# Design review of a minibinder against a Balneolaceae response regulator receiver domain

The target was a response regulator receiver domain-containing protein from Balneolaceae.

Target sequence: MERINKLKKAIHKTLLDKSSESMTVSEDNPIKVLVVDDDELTRKLIVRLLERNTKAQVTSLSNGIEGLEYIKSHYPDLVILDLMLPGMTGFEILQKMREEELLEKHTKVILVTAKSRPEDVERGFELSADEFISKPFQPQEFIVRIKKVLNKTD

Starting binder sequence: EKLSKGELLFLFFFLFVFADEDTFAEAFREILSYILENYLDDDEDFFFEFYSFYYYYYRYYYYQ

The two are predicted to dock like this:
């Protein structure tokens, strides 16, 4: 009986220490997030939600071509991507990211779009998107899904 | 100096009923931006109602 109680104490302390260590590691290596959406209000909303609910370093762009150029040169950890963009569409961006092997090595993609018919959702996942969120979205649900994707790291 | 939720609702309703479409569209974006800046953190549901209306009435309707 006494040995079991000592073991339980050691496990409890180890779990507390690991919880603290995990927080420190998170703060030492902030996640880089790129938001690409041509709607200024949606960009402001997403940036505000990420800054309030995460320690991510957030960059936002309004143009698909600029978005792809940024991805190729900065290797963000997460891209939040609209499908309906002027210039290069979100599907085209995702296809090019896949061709350059960016998705499997560094970058996760969440599609956030009003273009959300079942065909569009299926296409997004076929192109290796990690999540698909329909607009309009609930702020609390958005953050839960973002954190779920970020927590699926290796 | 901060507009209350009641004042924002009245302004929205007034513009929705009485303003022409172009004036309402521009004013609504300003109202929505104001609500985002001042109410998102305090009352997400209040913001979400206006955000949803924006997408179903203007953005979704005109871009689909």
């Amino acid at each position: 009986m006494e040995r079991i109680n000592k073991l339980k104490k050691a496990i409890h302390k180890t779990l507390l220490d690991k919880s603290s260590e995990s927080m420190t590691v998170s703060e030492d290596n902030p996640i880089k997030v790129l938001v690409v959406d041509d709607d200024e209000l949606t960009r402001k909303l997403i940036v505000r939600l990420l800054e309030r609910n995460t320690k991510a370093q957030v960059t936002s762009l309004s143009n698909g071509i600029e978005g792809l150029e940024y991805i190729k040169s900065h290797y963000p950890d997460l891209v939040i991507l609209d499908l309906m963009l002027p210039g290069m569409t979100g599907f085209e961006i995702l296809q090019k990211m896949r061709e350059e092997e960016l998705l499997e090595k560094h970058t996760k993609v969440i599609l956030v779009t009003a273009k959300s018919r079942p065909e569009d959702v299926e296409r997004g996942f076929e192109l290796s998107a990690d999540e698909f969120i329909s607009k309009p979205f609930q702020p609390q649900e958005f953050i839960v899904r973002i954190k779920k994707v970020l927590n699926k790291t290796d | 100096e901060k507009l209350s939720k009641g004042e924002l609702l009245f302004l929205f309703f007034f513009l929705f009923v009485f303003a022409d479409e172009d004036t309402f569209a521009e004013a609504f974006r300003e109202i929505l931006s104001y609500i985002l800046e001042n109410y998102l953190d305090d009352d997400e549901d209040f913001f979400f109602e206006f955000y949803s209306f924006y997408y179903y009435y203007y953005r979704y309707y005109y871009y689909q």

Every structure and binding outcome described here was inferred by computation, and none was observed in an experiment.

Step 1. With L32A and E37F in the binder's second helix, the design ranked worse than the start. L32 had rested against the target's L41, and the backbone of E37 had hydrogen-bonded to the target's R48. The variant could not be placed reliably on the target. Lost hydrophobic cover and a lost negative charge near basic residues were both plausible causes, and the start remained the incumbent.

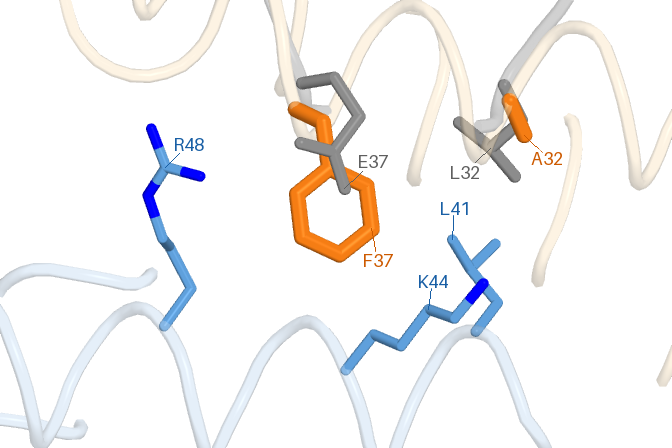
L32A and E37F near target L41, K44 and R48, with old side chains in gray, new ones in orange and target residues in blue. Throughout, dashed lines are the polar contacts of just the one model drawn; the text goes by what most predictions agree on, which may be fewer bonds.

Step 2. D41Q and R59K lowered predicted affinity and were discarded. Binder D41, on the second helix, had formed salt bridges with target R48 and R52, while R59, on the third, had no consistent partner. The variant's position was uncertain, but neutralizing an acid that faced these arginines seemed the likelier cause.

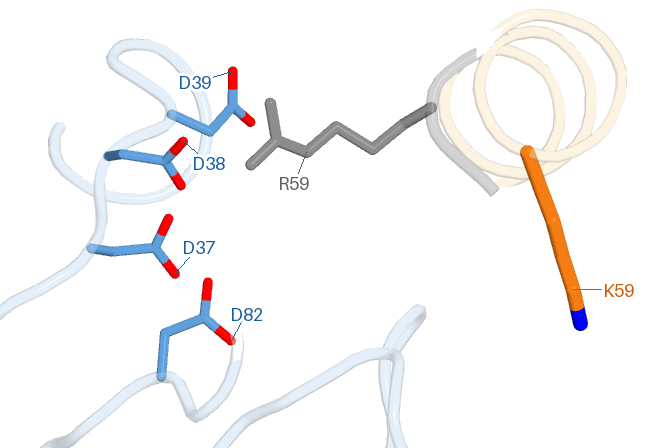
R59K near target D37, D38, D39 and D82, with the variant superimposed on the earlier design's pose.

Step 3. Predicted binding was stronger after L15I, L40Y and F48Y, and this design became the incumbent. The binder settled into a different position. Residue 40 went from touching target L45 and R48 to lying against R48 and R52, a good setting for tyrosine, whose ring can stack on arginine. Residue 48, on the third helix, left target P136, F137 and Q138 for P139. Binder Y51 also moved from P136 to P139 and gained a hydrogen bond to the F137 backbone, while binder Y54 and Y55 lost theirs to target D39. Residue 15, on the first helix, stayed outside the interface. The new tyrosines were the likelier contributors, though neither was tested alone.

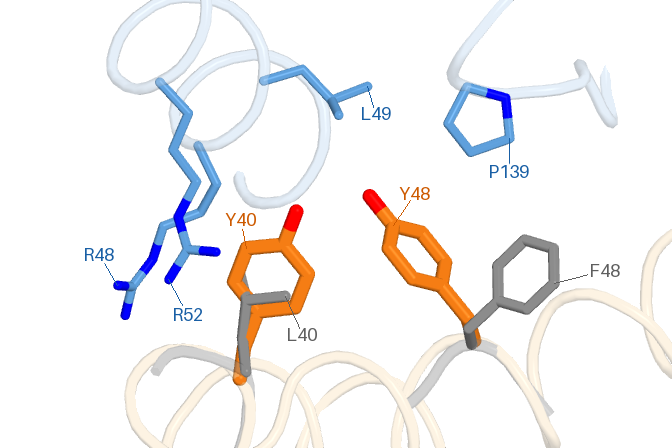
L40Y and F48Y with target R48, L49, R52 and P139, the old binder superimposed on the new pose.

Step 4. The pair L36Y and Y54W ranked worse and was dropped. On the second helix, L36 had lain against target K44 and L45, whereas tyrosine met L41 and K44. On the third, tryptophan lost the contact Y54 had made with target P136. The binder moved, and despite some new contacts elsewhere, its Y40 left target R52 and its Y51 lost the hydrogen bond to F137. The larger side chains may have prevented the earlier fit.

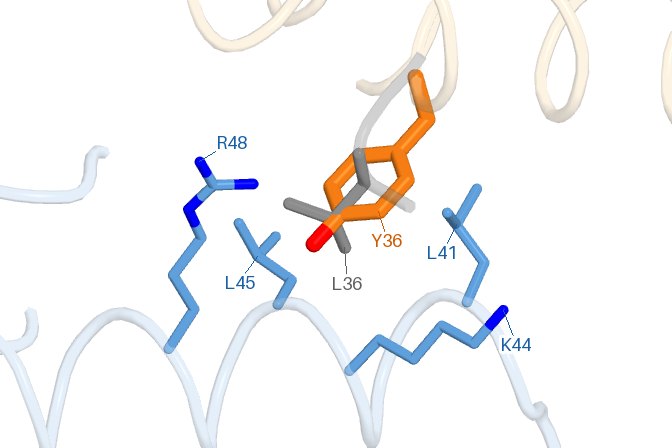
L36Y among target L41, K44, L45 and R48.

Step 5. Predicted affinity decreased sharply with R29N and E44D, leaving the incumbent in place. Binder R29 had formed a salt bridge from the second helix to target D39, and binder E44 another from the third helix to target R52. No dependable binding arrangement emerged for the variant. Asparagine removed a charge and aspartate shortened an acid's reach, so either pairing could have suffered.

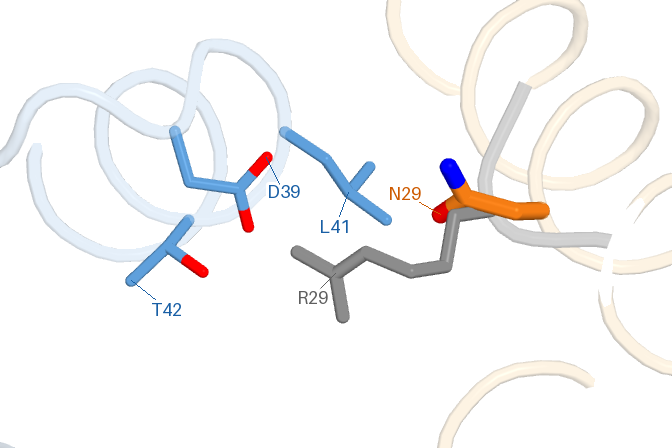
R29N near target D39, L41 and T42.

Step 6. The single swap S33V gave stronger predicted binding and was carried forward. Serine, on the second helix, had only grazed target L41, while valine sat against both L41 and E40. A small hydrophobic side chain probably covered the leucine better than a hydroxyl could. Binder Y54 also reached target L41, and binder L36 gained contact with target R48. The gain came even though binder E37 lost contact with target K44 and binder E30 drew close to the similarly charged target E40.

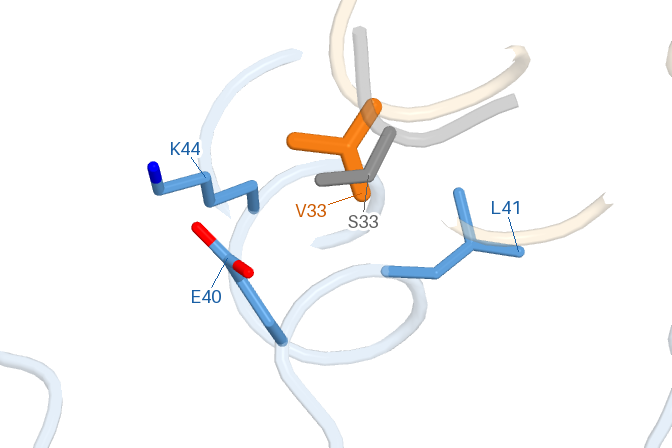
S33V beside target E40, L41 and K44.

Step 7. A variant with F47V, Y56H and R59Q, all on the third helix, was expected to be a much weaker binder and was rejected. F47 had covered target L45, and Y56 had hydrogen-bonded to Q138. R59 had by then come to lie against target P136, with hydrogen bonds to the backbone of S134 and P136. None of the replacements held a contact, and the binder shifted. Shorter side chains apparently failed to reach, though the blame could not be divided among them.

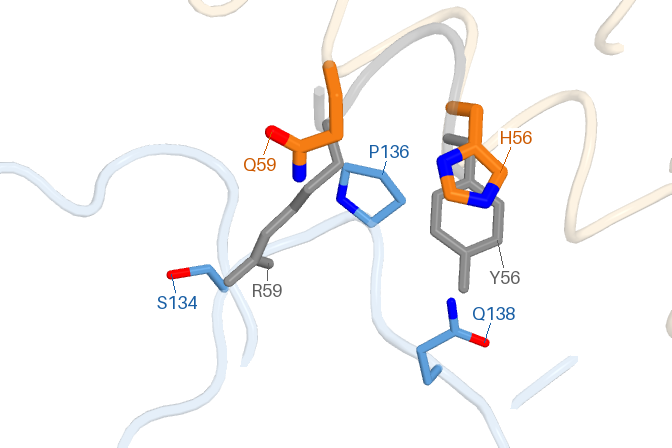
R59Q and Y56H with target S134, P136 and Q138.

Step 8. L36E, Y51K and Y55K together ranked far worse, so the incumbent stood. Binder L36 had nestled against target K44, L45 and R48. On the third helix, Y51 had touched target L45 and P139 and bonded to the F137 backbone, while Y55 lay along P136, F137 and Q138. The model could not settle on a placement for the variant. Putting charges into these largely nonpolar contacts probably made them costly to bury.

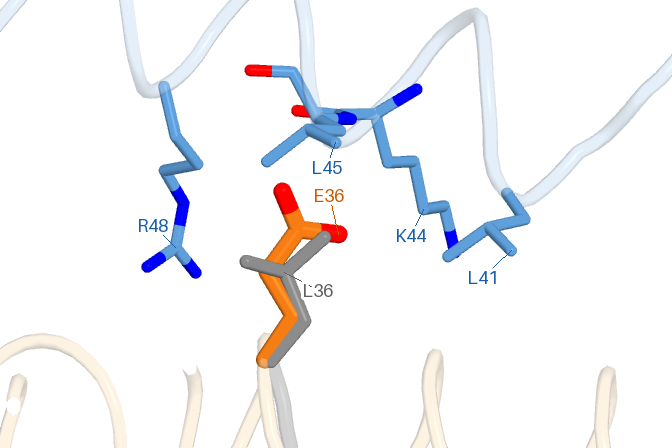
L36E near target L41, K44, L45 and R48, with the variant overlaid on the earlier design's pose.

Step 9. On its own, R29M made predicted binding much weaker, and it was not kept. In the incumbent, R29 only brushed target D39 and L41, while methionine made firmer contact with L41. Binder E37 gained a salt bridge to target R48, and binder Y56 lost its hydrogen bond to Q138. These changes hardly explained so large a drop. A positive charge near target D39 may have mattered even without a steady salt bridge.

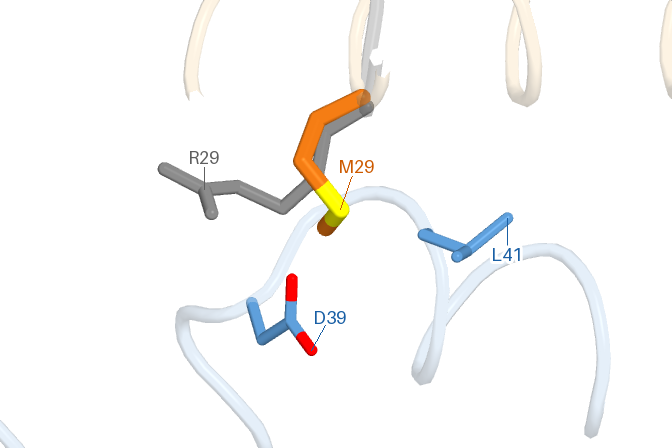
R29M with target D39 and L41, the old binder overlaid on the new pose.

Step 10. Predicted affinity increased with R29K and Y58M, giving a new incumbent. Lysine formed a salt bridge with target D39 and also lay against L41, offering both a charged tip and a hydrocarbon stem. On the third helix, M58 kept the tyrosine's contact with target P136, which binder Y63 now reached too. The lysine fitted the charge explanation from step 9, but the methionine may have shared the credit.

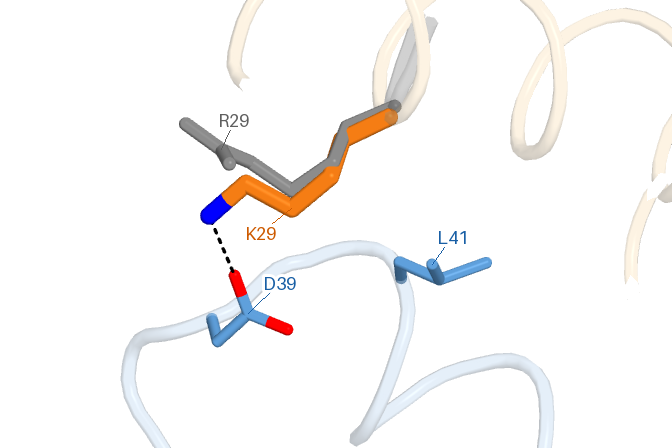
R29K beside target D39 and L41.

Step 11. The swaps K29Y, L32H and Y56E left predicted affinity far lower and were abandoned. They removed the lysine paired with target D39, put a polar ring in place of the leucine against target L41, and added an acid where Y56 had skimmed Q138. The variant had no trustworthy placement. Losing the charge at binder position 29 again was a plausible cause, as was poorer cover of L41.

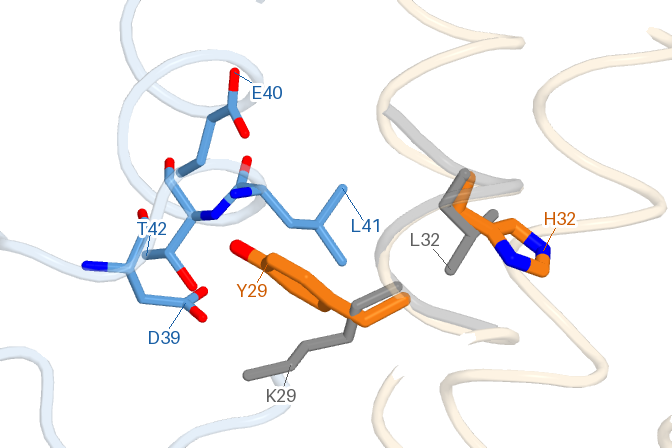
K29Y and L32H near target D39, E40, L41 and T42, with the variant superimposed on the earlier design's pose.

Step 12. With L36F, Y48K and Y63F, the design ranked far worse, and the incumbent was retained. F36 kept the leucine's contacts with target K44, L45 and R48. On the third helix, however, K48 let go of target P139 and F63 let go of P136. Losing ring contacts with these prolines was the most visible explanation, although a poorer fit at position 36 could not be excluded.

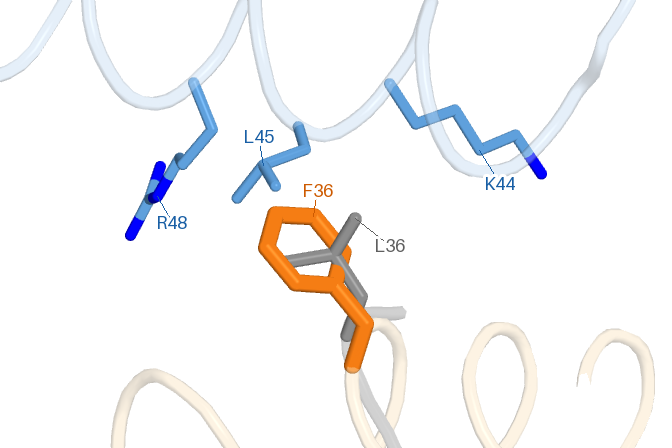
L36F against target K44, L45 and R48.

Step 13. E37D and S52D produced a design expected to be a stronger binder, which took over as the incumbent. Like the glutamate before it, binder D37 formed a salt bridge with target K44 while sitting near the acidic E40. Binder residue 52, on the third helix, had no lasting contact before or after. Binder F47 gained a contact with target L41, but otherwise the contacts did little to explain the improvement.

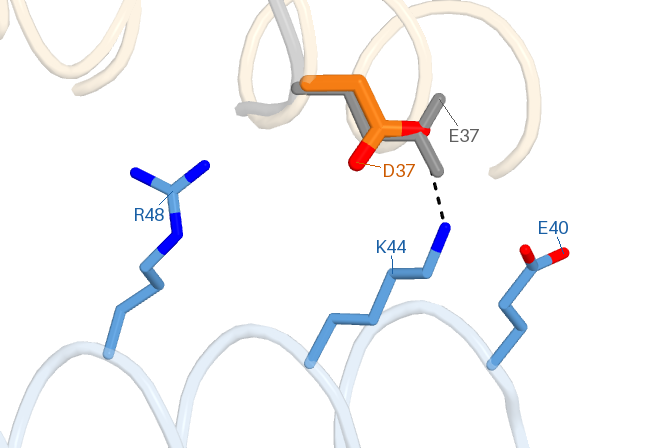
E37D with target E40, K44 and R48.

Step 14. Predicted binding was weaker with T23E and Y55L, and neither was adopted. Binder residue 23, on the second helix, stayed clear of the target. L55 still touched target P136 and Q138 but lost F137, and binder Y63 came away from P136. Leucine seemed to cover this loop less fully than a flat ring.

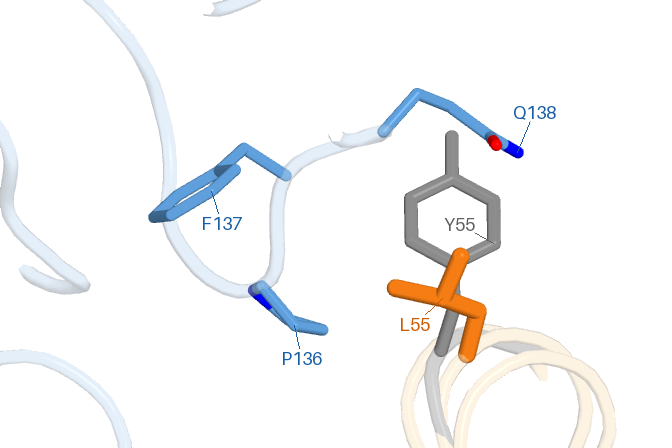
Y55L along target P136, F137 and Q138.

Step 15. V33R and Y40Q decreased predicted affinity greatly, so the incumbent held. Binder R33 gained a salt bridge with target E40 but gave up the valine's contact with L41, and Q40 only glanced off target R48 and R52. Binder D41 also lost its salt bridge to R48, and binder Y54 left L41. The new charge pair evidently did not make up for these losses.

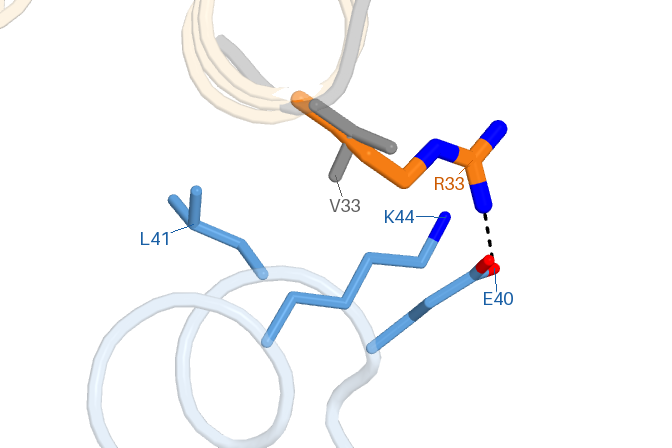
V33R near target E40, L41 and K44.

Step 16. The combination of Y40D, Y55F and Y63W ranked far worse and was set aside. Binder D40 made no lasting contact with target R48 or R52 despite its complementary charge, although binder D41 lay closer against R52. F55 preserved the contacts with target P136, F137 and Q138, while W63 lost P136. As in step 15, removing the ring that lay on the arginines was a likely cost, but it was not isolated.

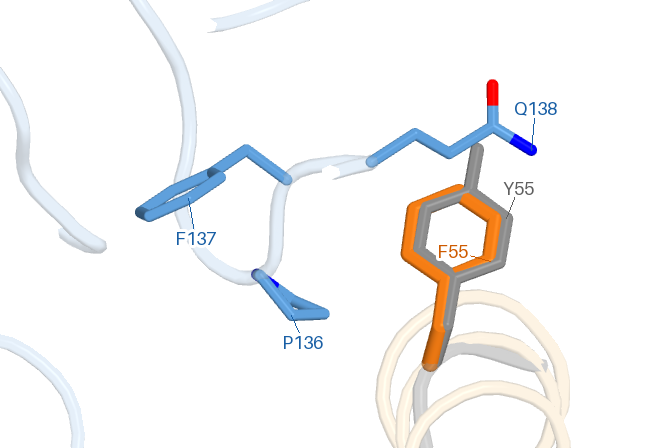
Y55F with target P136, F137 and Q138, the old binder superimposed on the new pose.

Step 17. Y55L alone gave lower predicted affinity, and the tyrosine stayed. Leucine again kept target P136 and Q138 while losing F137. This swap was therefore enough to worsen the design without the T23E of step 14, probably through reduced coverage of the loop.

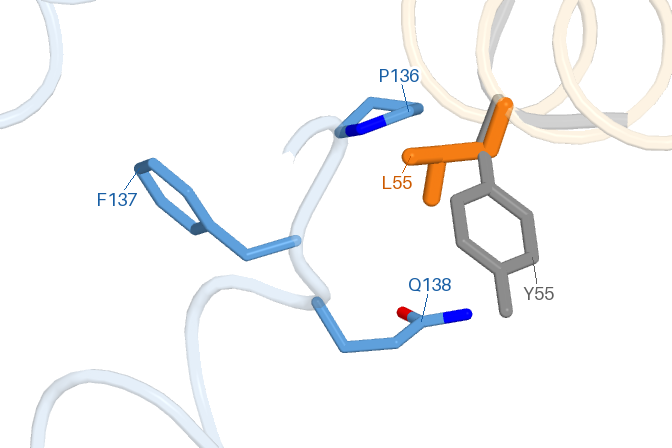
Y55L with target P136, F137 and Q138, the old binder overlaid on the new pose.

Step 18. After D42E and F53S, predicted binding was essentially unchanged, and the incumbent was kept. These binder positions, on the second and third helices respectively, had no regular contact with the target before or after, consistent with the neutral result.

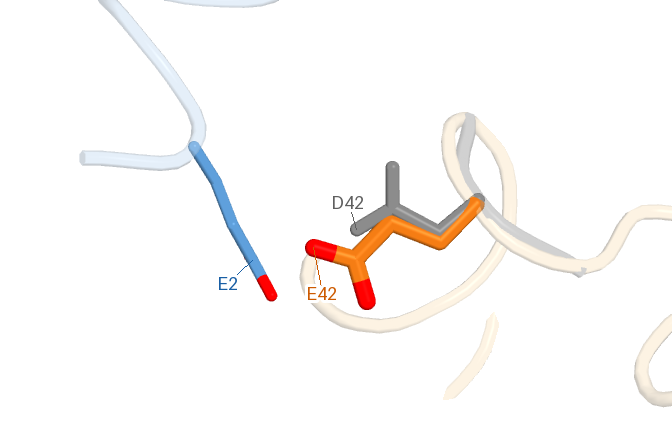
D42E with target E2, the old binder superimposed on the new pose.

The best design was the one from step 13, carrying L15I, R29K, S33V, E37D, L40Y, F48Y, S52D and Y58M. It ranked far better than the start, and its interface was predicted with confidence.

Final binder sequence: EKLSKGELLFLFFFIFVFADEDTFAEAFKEILVYILDNYYDDDEDFFYEFYDFYYYYMRYYYYQ

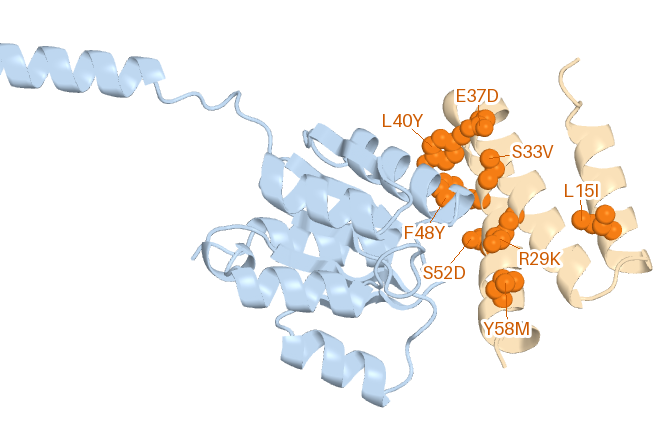
The whole final complex, with the target in pale blue, the binder in pale orange and the side chains that differ from the start as orange spheres.

The predictions favored hydrophobic cover over target L41 and L45, supplied by binder L32, V33, L36, F47, Y51 and Y54, with complementary charges on either side. Those charges were binder K29 facing target D39, D37 facing K44, and D41 and E44 facing the arginines R48 and R52, against which binder Y40 also laid its ring. Along target P136 to P139, they favored broad, mostly aromatic side chains: binder Y48, Y51, Y54, Y55 and Y63, joined by M58, with Y51 also bonding to the F137 backbone.

The firmest evidence came from single swaps, which favored valine over serine at binder position 33, a positive residue over methionine at 29, and tyrosine over leucine at 55. Combined swaps argued more tentatively against putting charges in the hydrophobic center, enlarging L36, neutralizing or shortening the acids at 41 and 44, or trading Y40 for a smaller polar residue. A new salt bridge did not rescue predicted binding when nonpolar contacts were lost along with it.